Designing a minibinder against a bacterial redoxin domain

A phenylalanine sits in a loop of this bacterial redoxin domain-containing protein, just past a short helix bearing a tryptophan and a pair of threonines. Our starting design, a 68-residue minibinder, lays two helices across this patch and a nearby acidic loop. Every structure and outcome here comes from computer prediction, and none has been measured in the lab.

Target sequence: MPTDAPADVALVPLNGSSHPLEQWLTTFHLVLGALDPFTSESAWLLPTLARIFRVYDQADCRVAILITCSADEARQFLGPYAEEFLTFADPDREAVKALGLERLPALLHIRQDLSLAGVAEGWHPGEWRELTDRLSLAMSWSRPTIPGRGDPAPYEGTPATG

Starting binder: QNPADEEFRAFKEKMREIMEEFFEEYREKFGGSDPDSPEYQAWRRELHRYLKKLKEDYLERSYRKSNQ

Co-folded model of the target and the binder:
Amino acid sequence: MPTDAPADVALVPLNGSSHPLEQWLTTFHLVLGALDPFTSESAWLLPTLARIFRVYDQADCRVAILITCSADEARQFLGPYAEEFLTFADPDREAVKALGLERLPALLHIRQDLSLAGVAEGWHPGEWRELTDRLSLAMSWSRPTIPGRGDPAPYEGTPATG
Amino acid sequence: QNPADEEFRAFKEKMREIMEEFFEEYREKFGGSDPDSPEYQAWRRELHRYLKKLKEDYLERSYRKSNQ
Repeated sequence: MPTDAPADVALVPLNGSSHPLEQWLTTFHLVLGALDPFTSESAWLLPTLARIFRVYDQADCRVAILITCSADEARQFLGPYAEEFLTFADPDREAVKALGLERLPALLHIRQDLSLAGVAEGWHPGEWRELTDRLSLAMSWSRPTIPGRGDPAPYEGTPATG
Repeated sequence: QNPADEEFRAFKEKMREIMEEFFEEYREKFGGSDPDSPEYQAWRRELHRYLKKLKEDYLERSYRKSNQ
């Protein structure tokens, strides 16, 4: 995995204009939950991801979903979550490739200087907890409980490139 | 640390809107975004400075409220 994310990775919100990663980092660290929507395991993980993101809703970072499908498919898959959370559509998987992800789902923490502070690939509660422990320390913020009640079983994930 | 009120989520959304508006304005004025352009980089630095100040002022006000 590269130690820095590429500044020019295009992130395309469901509503609004495409901007390169460096512009999304202007004021806040970025925390991405990357999902492969074409698996049941991603659907089972959605409540877990939402619970985690809600902990940081008032923290000094920006959480967002990165999902490897069209905007319309993202709205169908995410339902009300697409209204609650900033969501980037990645139908050609170019953003996940440029970020160097090998497996989805993934949780990433990108600092404003483009450094990758944490990457957890696949759904592995221990790795996600380690990433969020460090994130909460950096933000001076409370930590989510991981795993939580009802979280799905650990899942190695699917190839990010499809 | 907890912000002084539940409006920090709304503040983050406002800052996103300001960011988007600034870069849209840049694109309209200069016909595109060339990352090697000194004009683009100056635009980025000014926006960063502006938004950083706005965030610092918001957080300072929130701290004072929570200590009253």

Substitutions are always in the binder, and each mutant is built from, and compared with, the best design so far.

1. Arg16Tyr replaces a first-helix arginine that packs against the target's Trp24 and hydrogen bonds to the backbone of its Asn15. The change is predicted to be strongly deleterious, and no reliable complex emerges. A rigid ring probably cannot imitate arginine, which can lie along a tryptophan while reaching for a backbone carbonyl.

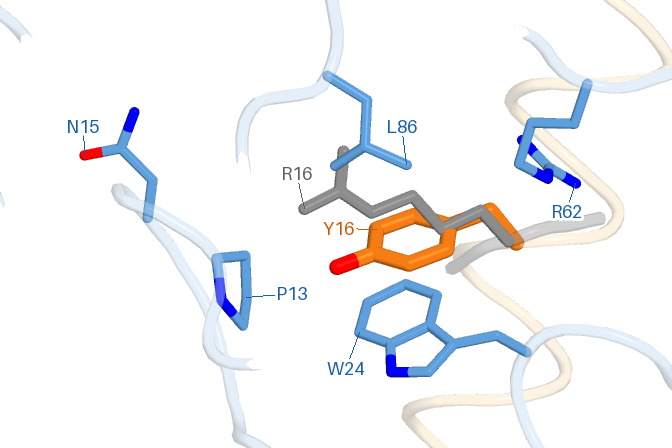
Arg16Tyr near target Asn15 and Trp24, with the old side chain in gray, the new one in orange and target residues in blue. The close-ups each come from a single predicted structure, whose polar contacts are dashed; the text counts only contacts that most of the models share.

2. Met15Ile/Tyr40Arg alters both helices. Met15 rests on the target's Thr27 and Phe28, while Tyr40 hydrogen bonds to its Glu22 and Gln23. The mutant ranks lower, and its placement is uncertain. Branched isoleucine may fit less well than flexible methionine, but the arginine could equally be responsible.

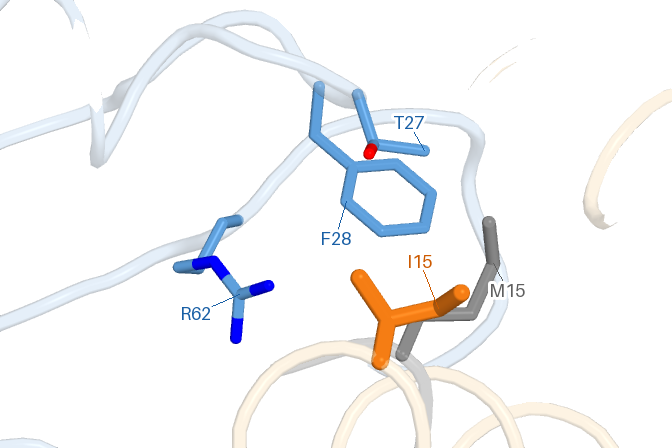
Met15Ile beside target Thr27 and Phe28.

3. Arg9Ser shortens a residue that packs on and forms a salt bridge with the target's Asp57, and whose backbone hydrogen bonds to target Gln58. The substitution is predicted to be neutral, so Arg9 stays. Serine keeps the packing and the backbone bond and adds a hydrogen bond to Gln58, which may offset the lost salt bridge.

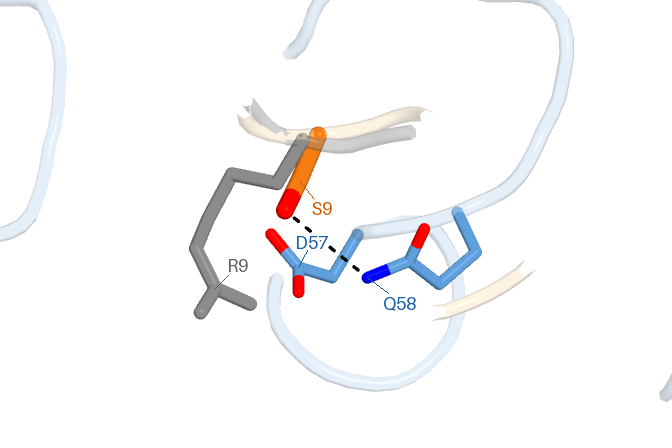
Arg9Ser beside target Asp57 and Gln58.

4. Tyr40Arg/His48Asn changes the tyrosine bonded to the target's Glu22 and Gln23, along with a histidine lying against its Thr26. This pair ranks far lower, with no dependable binding mode predicted. Both mutants containing Arg40 have lost ground, which casts suspicion on it, but neither tests it alone.

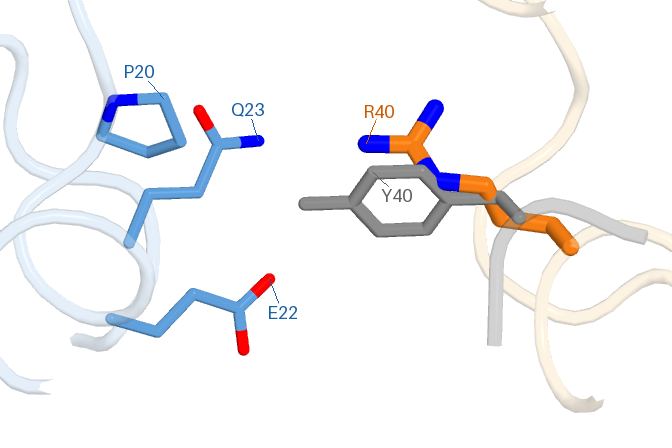
Tyr40Arg overlaid on the earlier pose, near target Pro20, Glu22 and Gln23.

5. Glu7Lys/Arg9Glu reverses two charges. Glu7 only grazes the target's Gln58, whereas Arg9 pairs with its Asp57. The predicted effect is strongly deleterious, leaving the binder without a well-defined position. Since serine is tolerated at position 9, repulsion between Glu9 and Asp57 is a likelier cause than the missing salt bridge, though Lys7 may contribute.

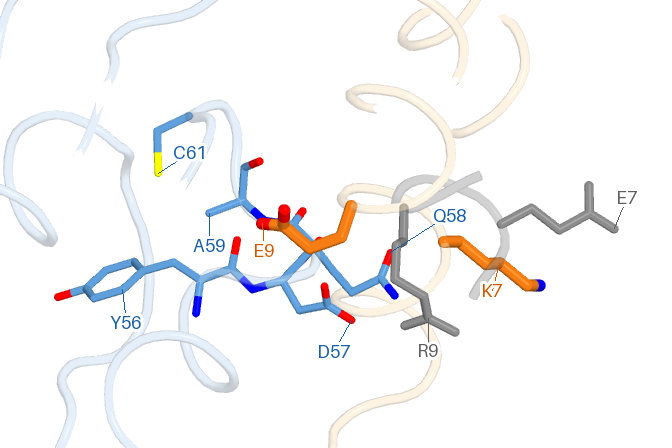
Arg9Glu and Glu7Lys overlaid on the earlier pose, near target Asp57 and Gln58.

6. Lys12Phe/Glu24Gly replaces a lysine that packs on the target's Phe28 and hydrogen bonds to the backbone of its Tyr56, Asp57, Ala59 and Cys61. The binder's Glu24 just brushes target Ser17. The result ranks much lower, and the complex is poorly defined. Phenylalanine cannot donate those hydrogen bonds, and glycine may also weaken the helix.

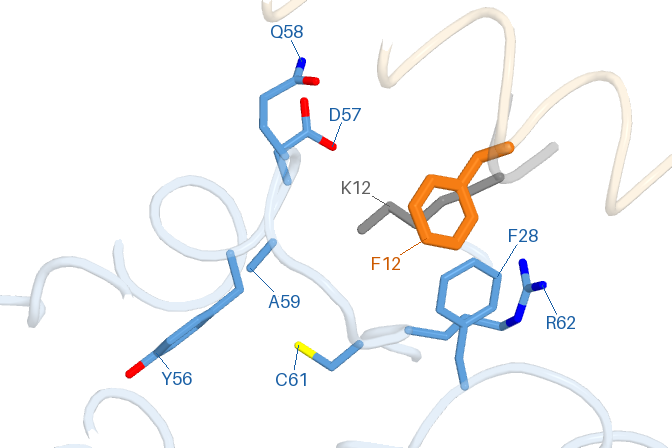
Lys12Phe overlaid on the earlier pose, among target Phe28, Tyr56, Asp57, Ala59 and Cys61.

7. Lys12Tyr changes only that lysine, with its hold on the target's Phe28 and loop backbone. It is predicted to be strongly deleterious and yields no trustworthy pose. Lysine's compact, charged tip suits a cluster of backbone carbonyls, and a hydroxyl on a bulky ring is apparently no replacement.

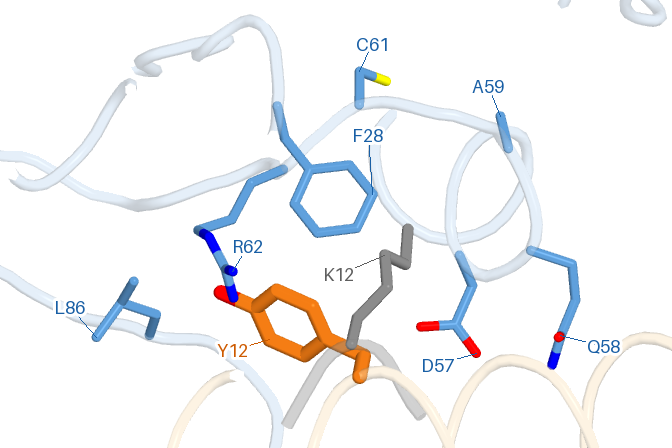
Lys12Tyr overlaid on the earlier pose, among target Phe28, Asp57, Ala59 and Cys61.

8. Met15Leu/Lys55Tyr involves two residues that pack on the target's Thr27 and Phe28. Lys55 also hydrogen bonds to the Thr27 backbone and forms a salt bridge with target Asp60. The mutant falls far down the ranking, with no convincing arrangement of the chains. Losing the charge pair is a plausible cause, but leucine's different shape could matter too.

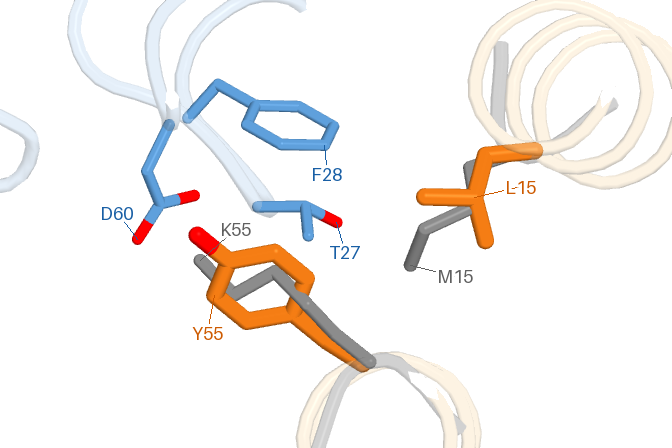
Lys55Tyr and Met15Leu overlaid on the earlier pose, near target Thr27, Phe28 and Asp60.

9. Asn2His/Leu51Gln combines a loop residue that has no lasting target contact with a leucine that sits against the target's Thr27. Together they are predicted to be highly deleterious, and the docking becomes unreliable. A polar amide in place of a hydrophobic contact is the likelier culprit, although it is not tested separately.

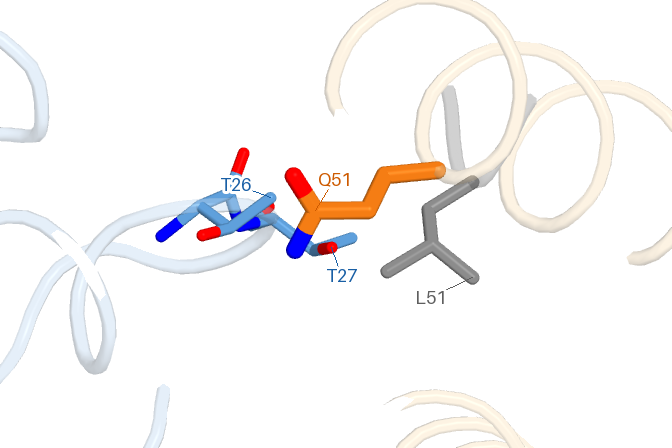
Leu51Gln overlaid on the earlier pose, beside target Thr26 and Thr27.

10. Glu6His/Lys12Gln swaps a glutamate whose backbone bonds to the target's Gln58, plus the lysine that reaches into the same loop. It ranks far lower, without a credible complex. Glutamine can donate hydrogen bonds but is shorter and uncharged. His6 clouds the comparison, yet every replacement at position 12 is consistent with a need for lysine's charged tip.

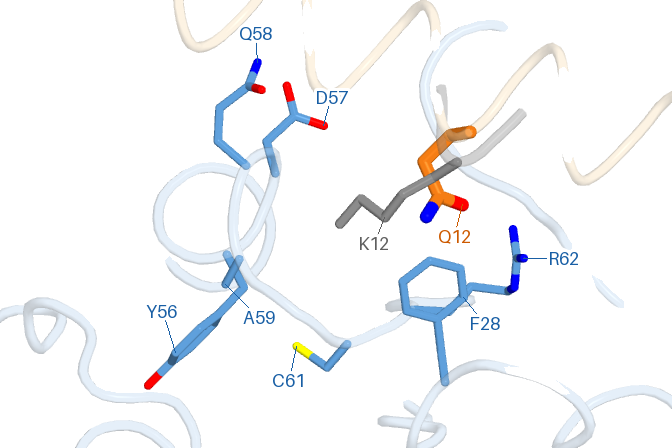
Lys12Gln overlaid on the earlier pose, among target Phe28, Tyr56, Asp57, Ala59 and Cys61.

11. Glu28Lys/His48Met changes a glutamate with no persistent target contact and the histidine on the target's Thr26. The pair is predicted to be beneficial and becomes the best design so far. Met48 still packs on Thr26, Lys28 makes no steady contact, and the binder's Arg9 loses its backbone bond to target Gln58. Methionine may fit the threonine's methyl group better, or the added positive charge may suit an acidic target. The contacts do not settle which.

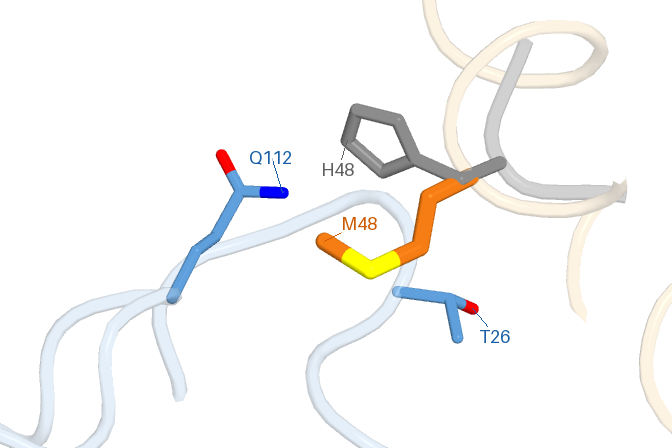
His48Met near target Thr26 and Gln112.

12. Arg16Tyr returns, now alongside Lys28 and Met48, again removing the arginine that touches the target's Trp24 and Asn15 backbone. Once more it ranks far lower and finds no dependable pose. The repeat suggests that the preference for arginine is local and persists despite gains elsewhere.

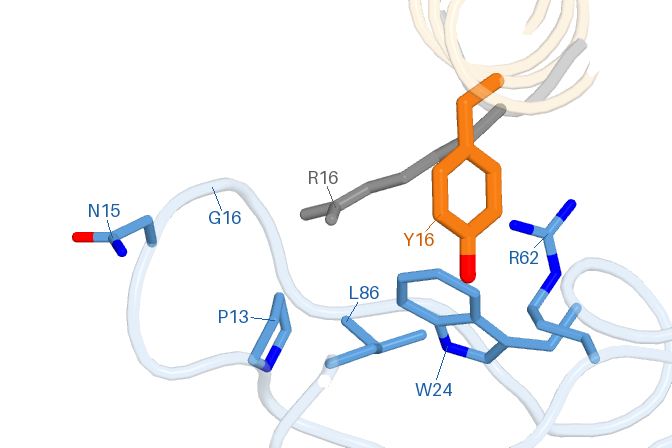
Arg16Tyr overlaid on the earlier pose, near target Asn15, Gly16 and Trp24.

13. Phe23Glu puts an acid where the binder's ring packs against the target's Gln23. A strongly deleterious effect is predicted, and the binder's position becomes uncertain. The ring probably supplies a broad nonpolar surface that glutamate cannot, and partly burying a charge would add to the cost.

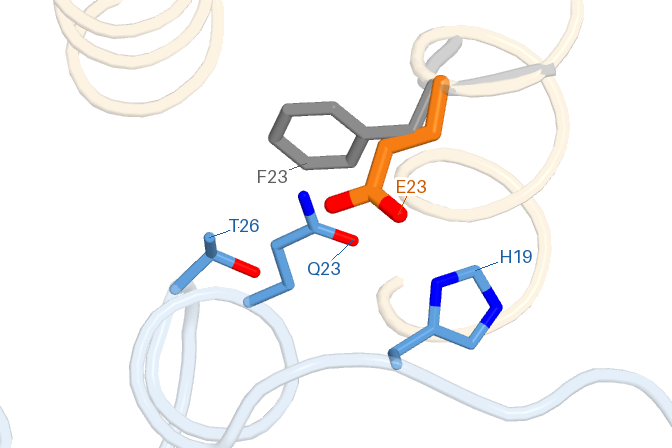
Phe23Glu overlaid on the earlier pose, near target His19, Gln23 and Thr26.

14. Phe8Ser trims a ring that, in the best design so far, packs on the target's Gln58. This mutant ranks far higher and is carried forward. Ser8 still touches Gln58 and adds a hydrogen bond to the backbone of target Asp57. The binder's Asp5 now packs on Asp57, while its Arg9 comes close to the like-charged target Arg54. A small polar side chain probably lets the helix settle better against this polar loop.

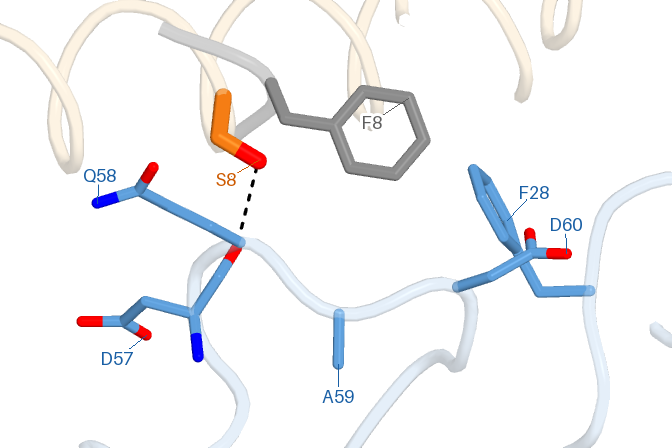
Phe8Ser near target Phe28, Asp57, Gln58 and Ala59.

15. Met19Gln replaces a methionine nestled against the target's His19, Gln23 and Trp24. It is predicted to be strongly deleterious, giving no reliable complex. The two side chains are similar in size, so polarity is the likely problem: an amide prefers water or hydrogen bond partners to this largely nonpolar contact.

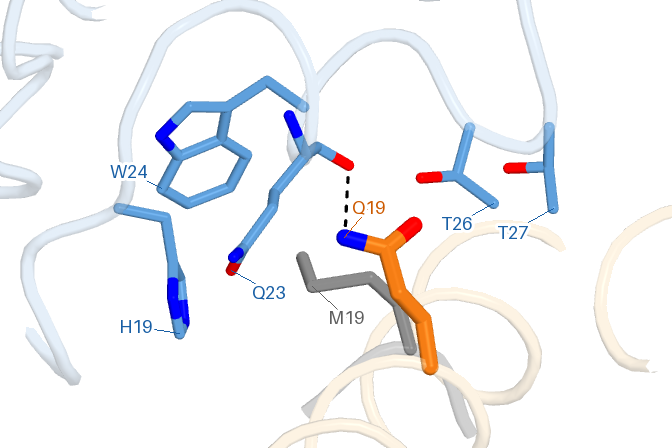
Met19Gln among target His19, Gln23 and Trp24.

16. Ser8Phe/Met19Gln restores the ring where serine bonds to the target's Asp57 backbone and touches its Gln58, and again replaces the methionine on target His19, Gln23 and Trp24. The combination ranks much lower, with no clear docking. Gln19 alone already causes a large drop, and bringing back Phe8 does not rescue it.

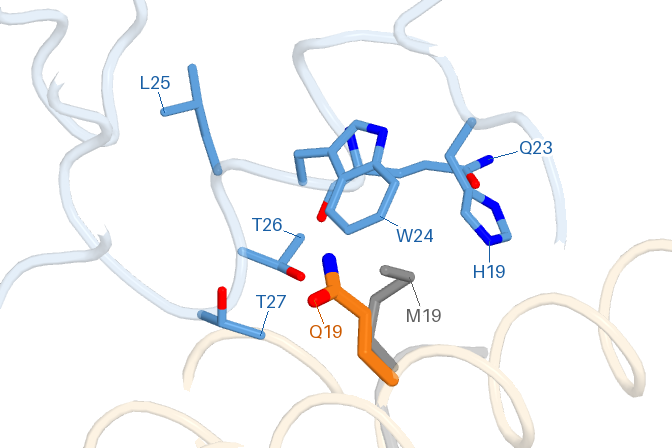
Met19Gln overlaid on the earlier pose, among target His19, Gln23 and Trp24.

The best design overall is mutant 14, which carries Phe8Ser/Glu28Lys/His48Met. It ranks far higher than the start, and its interface is predicted with confidence.

Final binder: QNPADEESRAFKEKMREIMEEFFEEYRKKFGGSDPDSPEYQAWRRELMRYLKKLKEDYLERSYRKSNQ

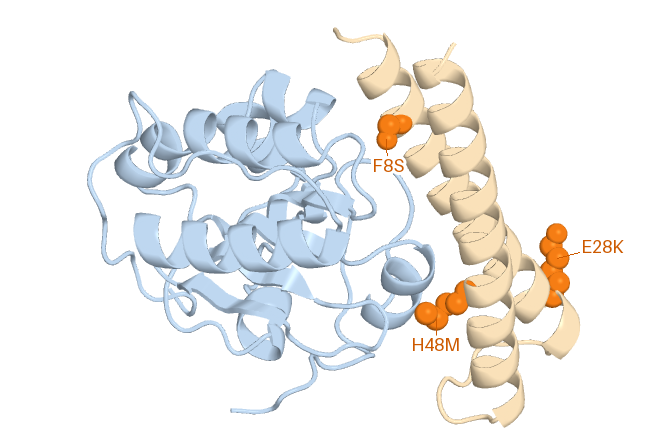
The final complex, with the target in pale blue, the binder in pale orange and side chains that differ from the start as orange spheres.

For this target, the predictions favor a hydrophobic middle flanked by well-placed polar groups. The clearest evidence supports the binder's Lys12 for the backbone of the target loop around Asp57, Arg16 for target Trp24 and Asn15, and nonpolar Met19 and Phe23 against the target helix bearing Gln23. Position 8 does better with a small hydrogen-bonding serine than with phenylalanine, while position 9 accepts arginine or serine.

Other positions were changed only in pairs, so their roles are less certain. The favored design covers the target's Thr26, Thr27 and Phe28 with Met15, Met48 and Leu51, bonds Tyr40 to target Gln23, and pairs Lys55 with target Asp60. The predictions argue against aromatic rings at binder positions 12 and 16, polar or acidic replacements at 19 and 23 and, more tentatively, an acid at 9 or an arginine at 40.